# Shaping a minibinder against a DUF1569 domain-containing protein

The binder covers a helix rich in aromatic and aliphatic side chains, the lysine-bearing loop that follows it, and the edge of a second loop. This surface belongs to the target, a DUF1569 domain-containing protein from Belliella.

Target sequence: MGKSIYSKGAIEEISTRMNGLQADQISLWGSMNPTEMLVHCNLANAAILASSKATQSPSMKQRFYKFIFFHVKKDFPKGARGAKRFDVKGKVDEKTFEEEKSKFLHLLNKFRDLDRKLEAQHPIFGALSHNYWGKFVWKHLDHHLKQFGL

Starting binder, 64 residues: ESLKEFLSFFWSSSSAEDLREIIEFFDLDKEEMVRLYRILYDVTGGSGFPYSLEEFLEAWEERR

Backbone model:
Amino acid sequence: MGKSIYSKGAIEEISTRMNGLQADQISLWGSMNPTEMLVHCNLANAAILASSKATQSPSMKQRFYKFIFFHVKKDFPKGARGAKRFDVKGKVDEKTFEEEKSKFLHLLNKFRDLDRKLEAQHPIFGALSHNYWGKFVWKHLDHHLKQFGL
Amino acid sequence: ESLKEFLSFFWSSSSAEDLREIIEFFDLDKEEMVRLYRILYDVTGGSGFPYSLEEFLEAWEERR
């Protein structure tokens, strides 16, 4: 079974790794600086936390994308074609690093005490269950931490 | 169970182009392609799966 943000110690692990991030650090791949990565993650996590339950079943194609992503792919794809609404390259003031790092940790902790199940639609995978959202969040954050050697 | 039924149906009914597109989207490495093969082999009942692992990997190499 893949790791999930709901797993025991997962939030603490991500927090510890993120605390190692420095504002001037260079990524191992991709073009985002640390503040851009933080804003990207914060936009994604905020959207997930605010999301509404999906009303449509996933298409056959979405179900196969989901199968590959969660059951075959070991890591989040490095060159993944992600949602463009979270593409913040060149749009972020690096002076906000500490603010965005604090915001990251605040949003992360919200996954510990959810007041409802997360059952929103993902643009690639369609409707995801609560448990699959937990796995998605883990995989996404783990990817960006690894992107900076963390 | 439901995943098994879906994978059997989707694999048998989808065009080669659609399947290739999805697999290429993820840029699977060799280990990941072996994992995909084993899952598909298991859900289709083994003897009904028309490819050896070697044939499957060869087809994957030809995706580019």

Initially, binder helix 1 lies against target Met60, Phe64 and Phe67, helix 2 against target Lys61, Tyr65 and Ile68, and helix 3 against target Phe67, Val72 and Lys73. Nothing here is measured: a model predicts the structures and judges each outcome. Each variant makes swaps in the incumbent, the best binder so far, and is compared with it.

## 1. D27E, E32D and I39K

With D27E, E32D and I39K, the ranking holds steady and the starting design remains the incumbent. The longer Glu27, in a loop, hydrogen-bonds to the backbone of target Lys78 and Gly79. In helix 3, the shorter Asp32 keeps the salt bridge to target Lys73 but loses the bond to the Lys74 backbone, while Lys39 adds contact with target His71. Gains and losses may cancel.

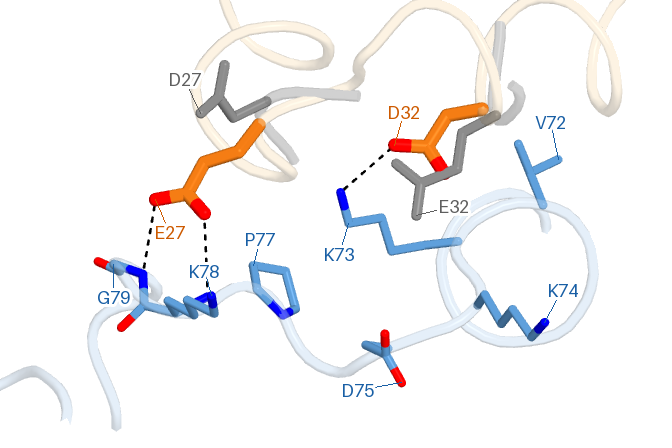
E32D and D27E near target Lys73, Lys74, Lys78 and Gly79, with old side chains gray, new ones orange and target residues blue. The close-ups each come from a single predicted structure, whose polar contacts are dashed; only those that persist from model to model count as bonds in the text.

## 2. S14I

S14I leaves the modelled interface about as good as before and is not kept. Neither serine nor isoleucine makes lasting contact with the target from this loop position.

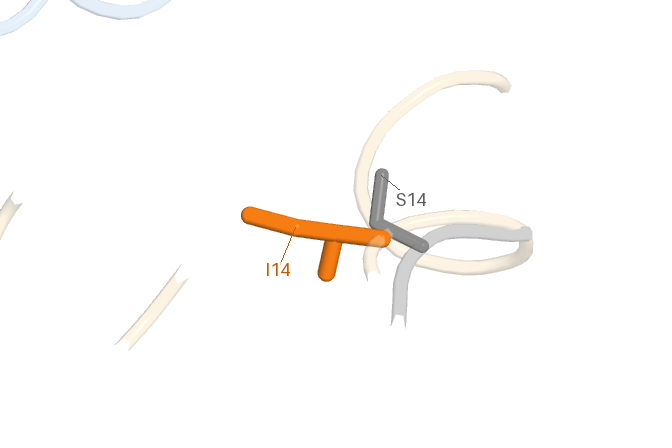
S14I, with no target residue close enough to draw.

## 3. L3R

The L3R variant ranks level with the incumbent and is set aside. Leu3 in helix 1 only grazes target Phe67 and His71, whereas arginine rests against His71 and hydrogen-bonds to it. Binder Leu36 meanwhile loses contact with target Phe67, perhaps offsetting the new bond.

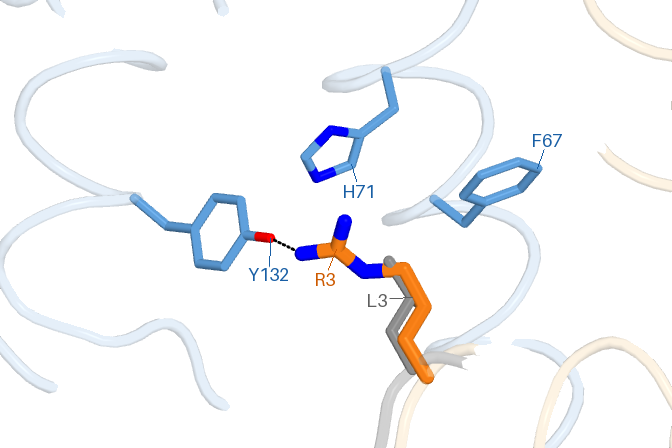
L3R with target Phe67, His71 and Tyr132.

## 4. F10Y

F10Y improves the modelled interface, and this variant becomes the incumbent. The helix 1 ring still lies against target Met60 and Phe64, though no longer against Lys61. Tyrosine preserves aromatic packing and adds a hydroxyl that might suit a partly exposed site, but the contacts do not explain the gain.

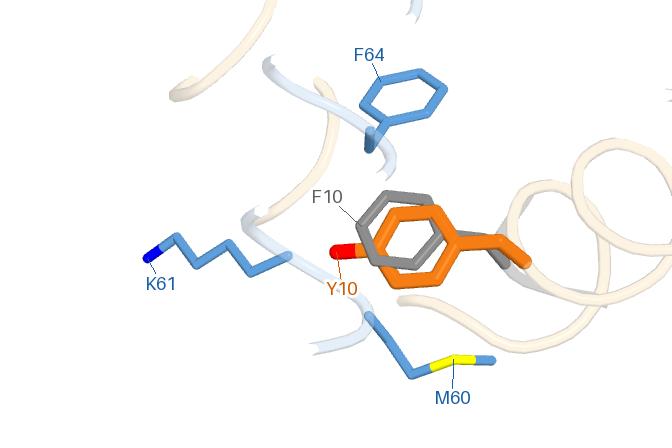
F10Y beside target Met60, Lys61 and Phe64.

## 5. I22T, E32D and A59I

Combining I22T, E32D and A59I gives a variant that ranks higher, so all three carry forward. In helix 2, the smaller Thr22 retains target Phe64 and Tyr65 and trades Lys61 for Ile68. Asp32 keeps the salt bridge to target Lys73 but releases Lys74, and position 59 in helix 4 stays off the interface.

Elsewhere, binder Phe26 reaches target Phe125 and binder Arg35 bonds to the backbone of target Val72, while a few leucine contacts disappear. The helices may settle into a better fit, but no single swap can be credited.

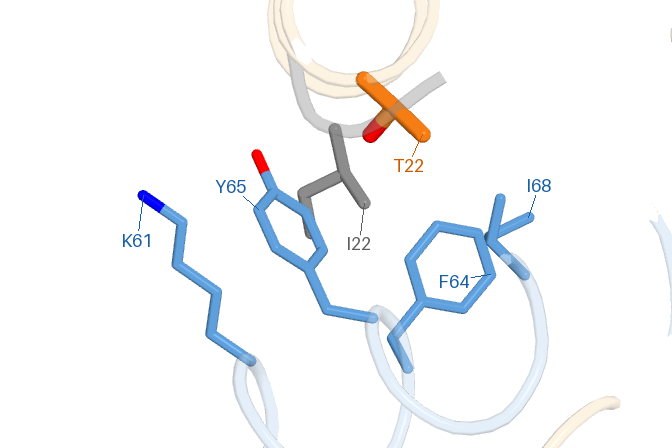
I22T among target Lys61, Phe64, Tyr65 and Ile68.

## 6. W11M, D27E and P50K

The modelled interface improves with W11M, D27E and P50K, which all enter the incumbent. Flexible Met11 in helix 1 reaches target Phe64, where tryptophan has no stable contact. Glu27 keeps the main-chain bond to target Lys73 and, being one carbon longer than aspartate, also touches Pro77 and bonds to the backbone of Lys78 and Gly79. Loop position 50 remains out of contact.

A carboxylate suits exposed backbone amides, yet D27E brings no net gain in variant 1, so the benefit may depend on the other swaps.

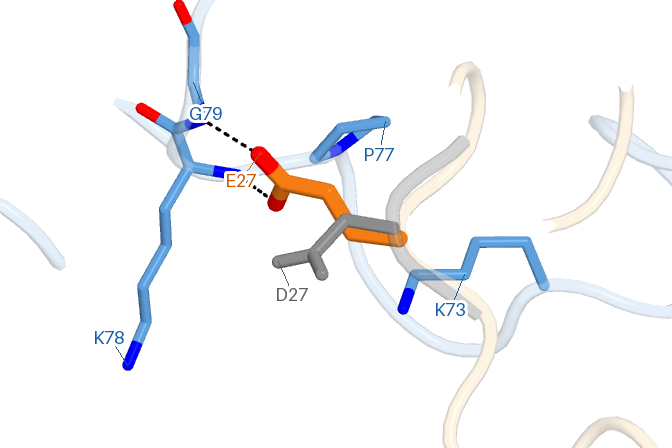
D27E beside target Lys73, Pro77, Lys78 and Gly79.

## 7. F49M

F49M makes no appreciable difference to the ranking and is dropped. Neither side chain engages the target from this loop. Binder Arg35 now touches target Lys74, a contact of doubtful value because both are positively charged.

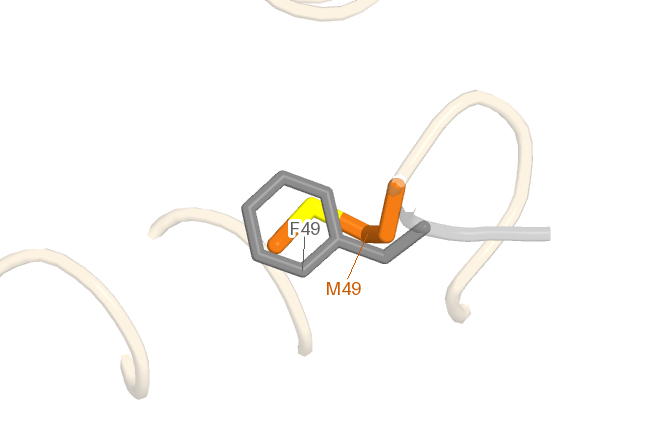
F49M, with no target residue near enough to show.

## 8. F26Y

The F26Y variant ranks lower, so phenylalanine stays. From helix 2, Phe26 nestles among target Tyr65, Ile68, Phe69 and Phe125. Tyrosine gains a hydrogen bond to the target Tyr65 backbone and contact with Pro77, but loses Phe125 and the main-chain bond to Lys73. Neighbouring binder Glu27 also loses its bonds to target Lys78 and Gly79. Accommodating a hydroxyl in this hydrophobic pocket probably shifts the adjoining binder loop.

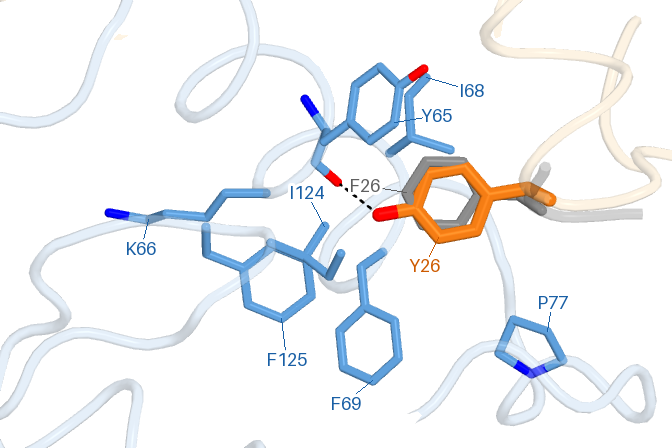
F26Y among target Tyr65, Ile68, Phe69, Pro77 and Phe125.

## 9. L40V

After L40V the ranking is essentially unchanged, and the incumbent stands. Valine in helix 3 touches target Phe67, which leucine does not steadily do, but binder Leu7, Leu36 and Ile39 may already cover that ring adequately.

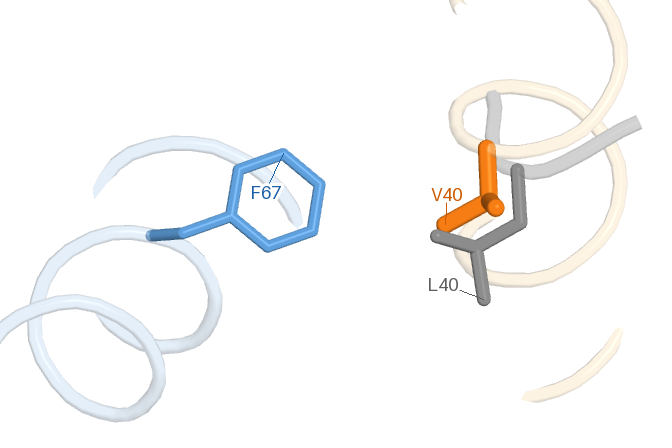
L40V next to target Phe67.

## 10. S2Y, E21Y and I39M

With S2Y, E21Y and I39M, the modelled interface deteriorates sharply, and the variant is discarded. Tyr2 merely brushes target Arg63, and Met39 adds target His71 to the existing Phe67 contact. In helix 2, Tyr21 leans on target Tyr65 but cannot replace glutamate's salt bridge to Lys61. Binder Phe26 also loses its main-chain bond to target Lys73. The missing charge pair is a plausible cause, though it is not tested alone.

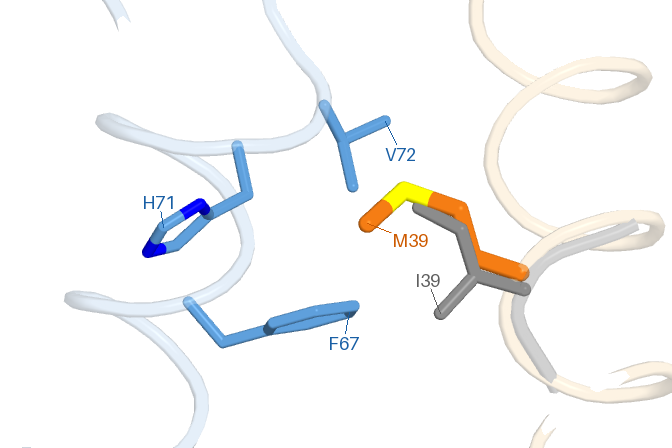
I39M with target Phe67, His71 and Val72.

## 11. F9E, Y10E and E24V

The variant carrying F9E, Y10E and E24V ranks far lower and is rejected. In the incumbent, both helix 1 rings cover target Met60. Glu9 hardly reaches it, and Glu10 retains only target Phe64. Position 24 makes no lasting contact either way, and binder Phe26 again loses its bond to target Lys73. Replacing two rings with charges beside a hydrophobic patch probably accounts for much of the drop.

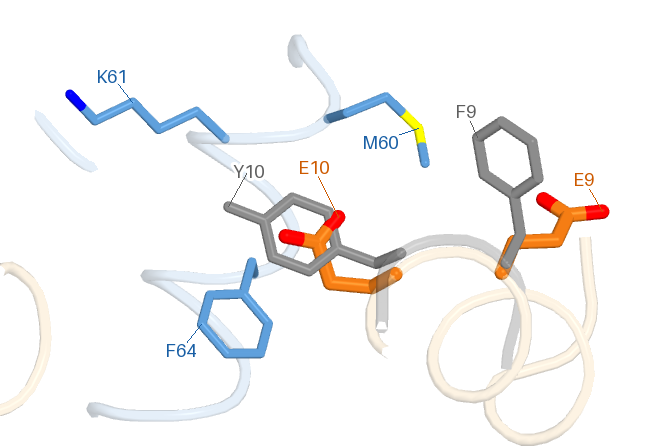
Y10E and F9E facing target Met60, Lys61 and Phe64.

## 12. E1M

E1M neither raises nor lowers the rank noticeably and is not adopted. The first residue, previously free of the target, now hydrogen-bonds through its backbone to target Arg63. A bond at a potentially mobile chain end may be worth little.

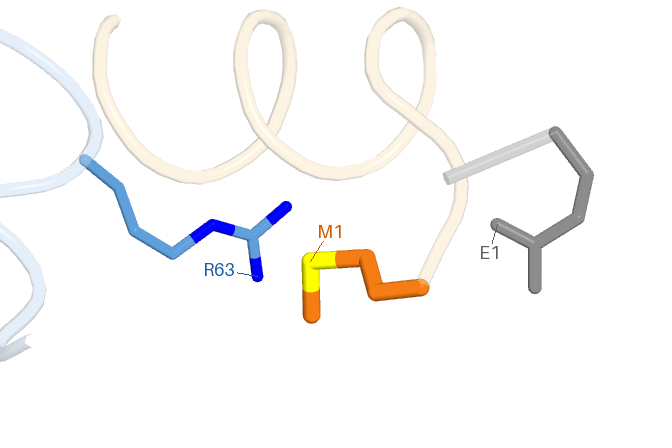
E1M near target Arg63, with the old binder laid onto the new pose.

## 13. F25Y, F26Y and L36V

Together, F25Y, F26Y and L36V rank far below the incumbent, which stays. Tyr25 preserves the contacts with target Tyr65 and Ile124. Tyr26 again gives up target Phe125 and Lys73, and binder Glu27 loses bonds to target Lys73 and Lys78. The shorter Val36 no longer reaches target Phe67. The fall exceeds that of F26Y alone, suggesting an added cost from one or both companions.

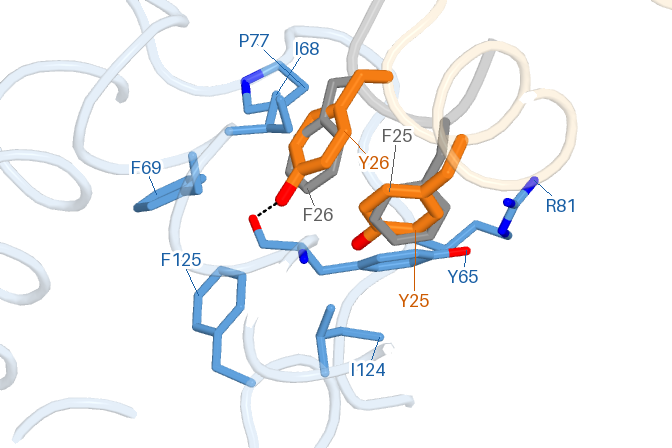
F26Y and F25Y with target Tyr65, Ile68, Phe69, Ile124 and Phe125.

## 14. F9L

F9L ranks on a par with the incumbent and is left behind. Leucine covers target Met60 as phenylalanine does, which suggests that a nonpolar side chain suffices here without a ring.

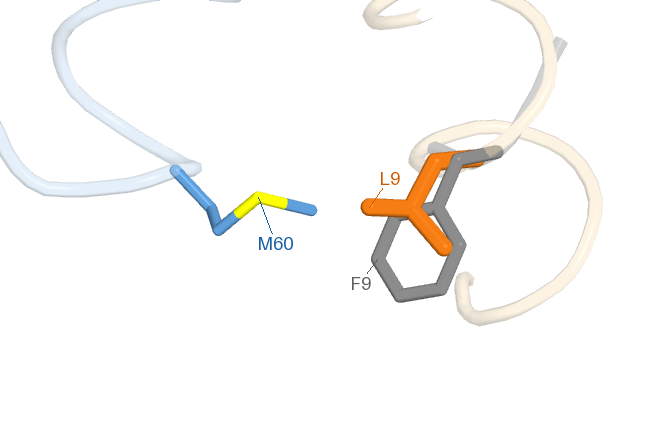
F9L against target Met60.

## 15. E1M, L40V and V43I

The modelled interface fares much the same with E1M, L40V and V43I, and none is retained. From positions that lacked steady contact, the Met1 backbone bonds to target Arg63, and Val40 and Ile43 meet target Phe67. However, binder Thr22 loses target Ile68 and binder Leu28 loses target Lys73, so contact may simply be redistributed.

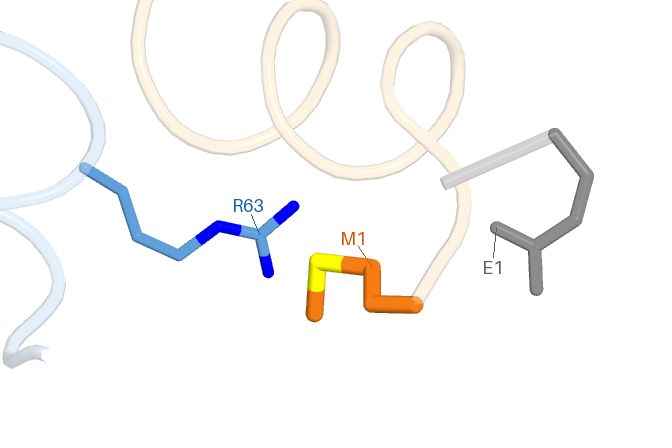
E1M beside target Arg63, with the old binder superposed on the new pose.

## 16. S8R, S14I and I39K

S8R, S14I and I39K leave the ranking about even and the incumbent in place. Position 8 stays clear of the target, Ile14 now reaches target Phe64, and Lys39 touches target Val72 as well as Phe67. Binder Leu7, Thr22 and Phe26 lose target Phe64, Ile68 and Phe125, respectively, which may balance those additions.

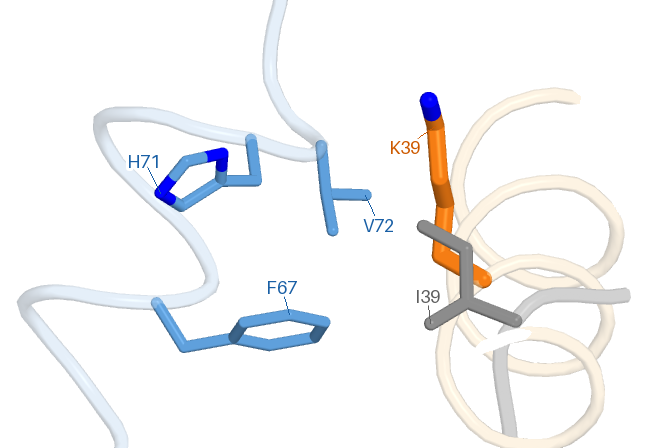
I39K with target Phe67, His71 and Val72.

## 17. F25P

F25P makes the modelled interface deteriorate severely and is not kept. Phe25 spans target Tyr65 and Ile124, while proline holds neither. Proline also lacks the amide hydrogen used in helical bonding and may distort helix 2. Consistent with that, binder Glu21 loses its salt bridge to target Lys61, binder Thr22 leaves target Ile68, and binder Phe26 loses its bond to target Lys73.

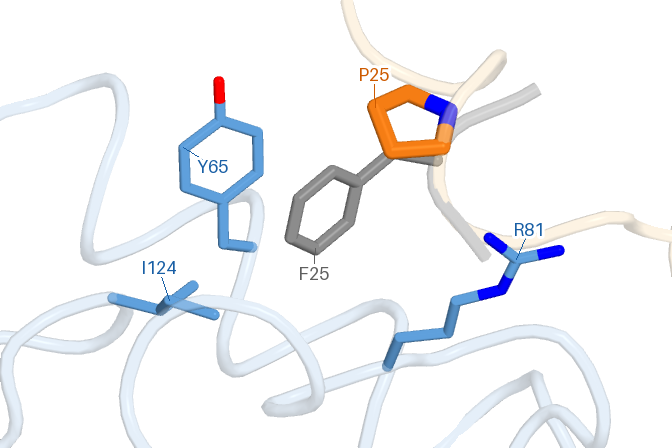
F25P near target Tyr65, Arg81 and Ile124.

## What the target asks of a binder

The best design is variant 6, which carries F10Y, W11M, I22T, D27E, E32D, P50K and A59I. It ranks far higher than the start, and its interface is predicted with confidence.

Final sequence: ESLKEFLSFYMSSSSAEDLRETIEFFELDKEDMVRLYRILYDVTGGSGFKYSLEEFLEIWEERR

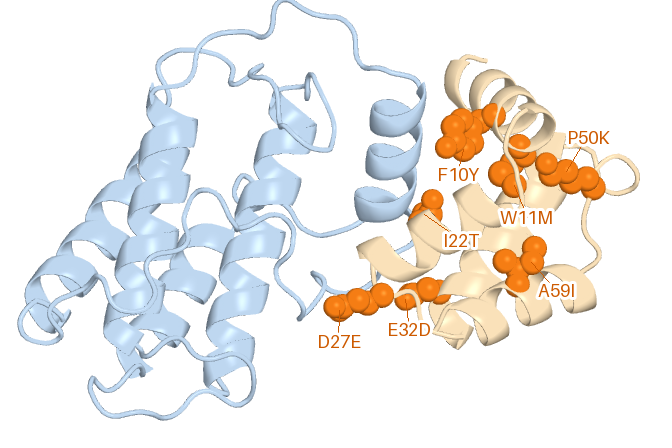
The final complex, with the target pale blue, the binder pale orange and side chains that differ from the start as orange spheres.

The predictions favor a largely nonpolar face on binder helix 1, where Phe6, Leu7, Phe9, Tyr10 and Met11 cover target Met60 and Phe64. Tyrosine is preferred to phenylalanine at position 10, and leucine serves equally at 9. On helix 2, they favor Phe25 against target Tyr65 and Ile124, and Phe26 in the pocket lined by target Tyr65, Ile68, Phe69 and Phe125, with the small Thr22 alongside. Binder Leu36 and Ile39 supply aliphatic cover for target Phe67.

Around this core, the favored design uses acidic side chains: Glu21 pairs with target Lys61, Asp32 pairs with target Lys73, and Glu27 reaches the backbone of target Lys78 and Gly79.

The predictions disfavor tyrosine at binder position 26 and proline at 25, as well as combinations that put glutamates at 9 and 10 or remove Glu21. Every lower-ranking variant loses the bond from the backbone of binder residue 26 to target Lys73, so that geometry appears worth preserving. Extra contacts at the binder's N-terminus or around target Phe67 bring no clear predicted gain.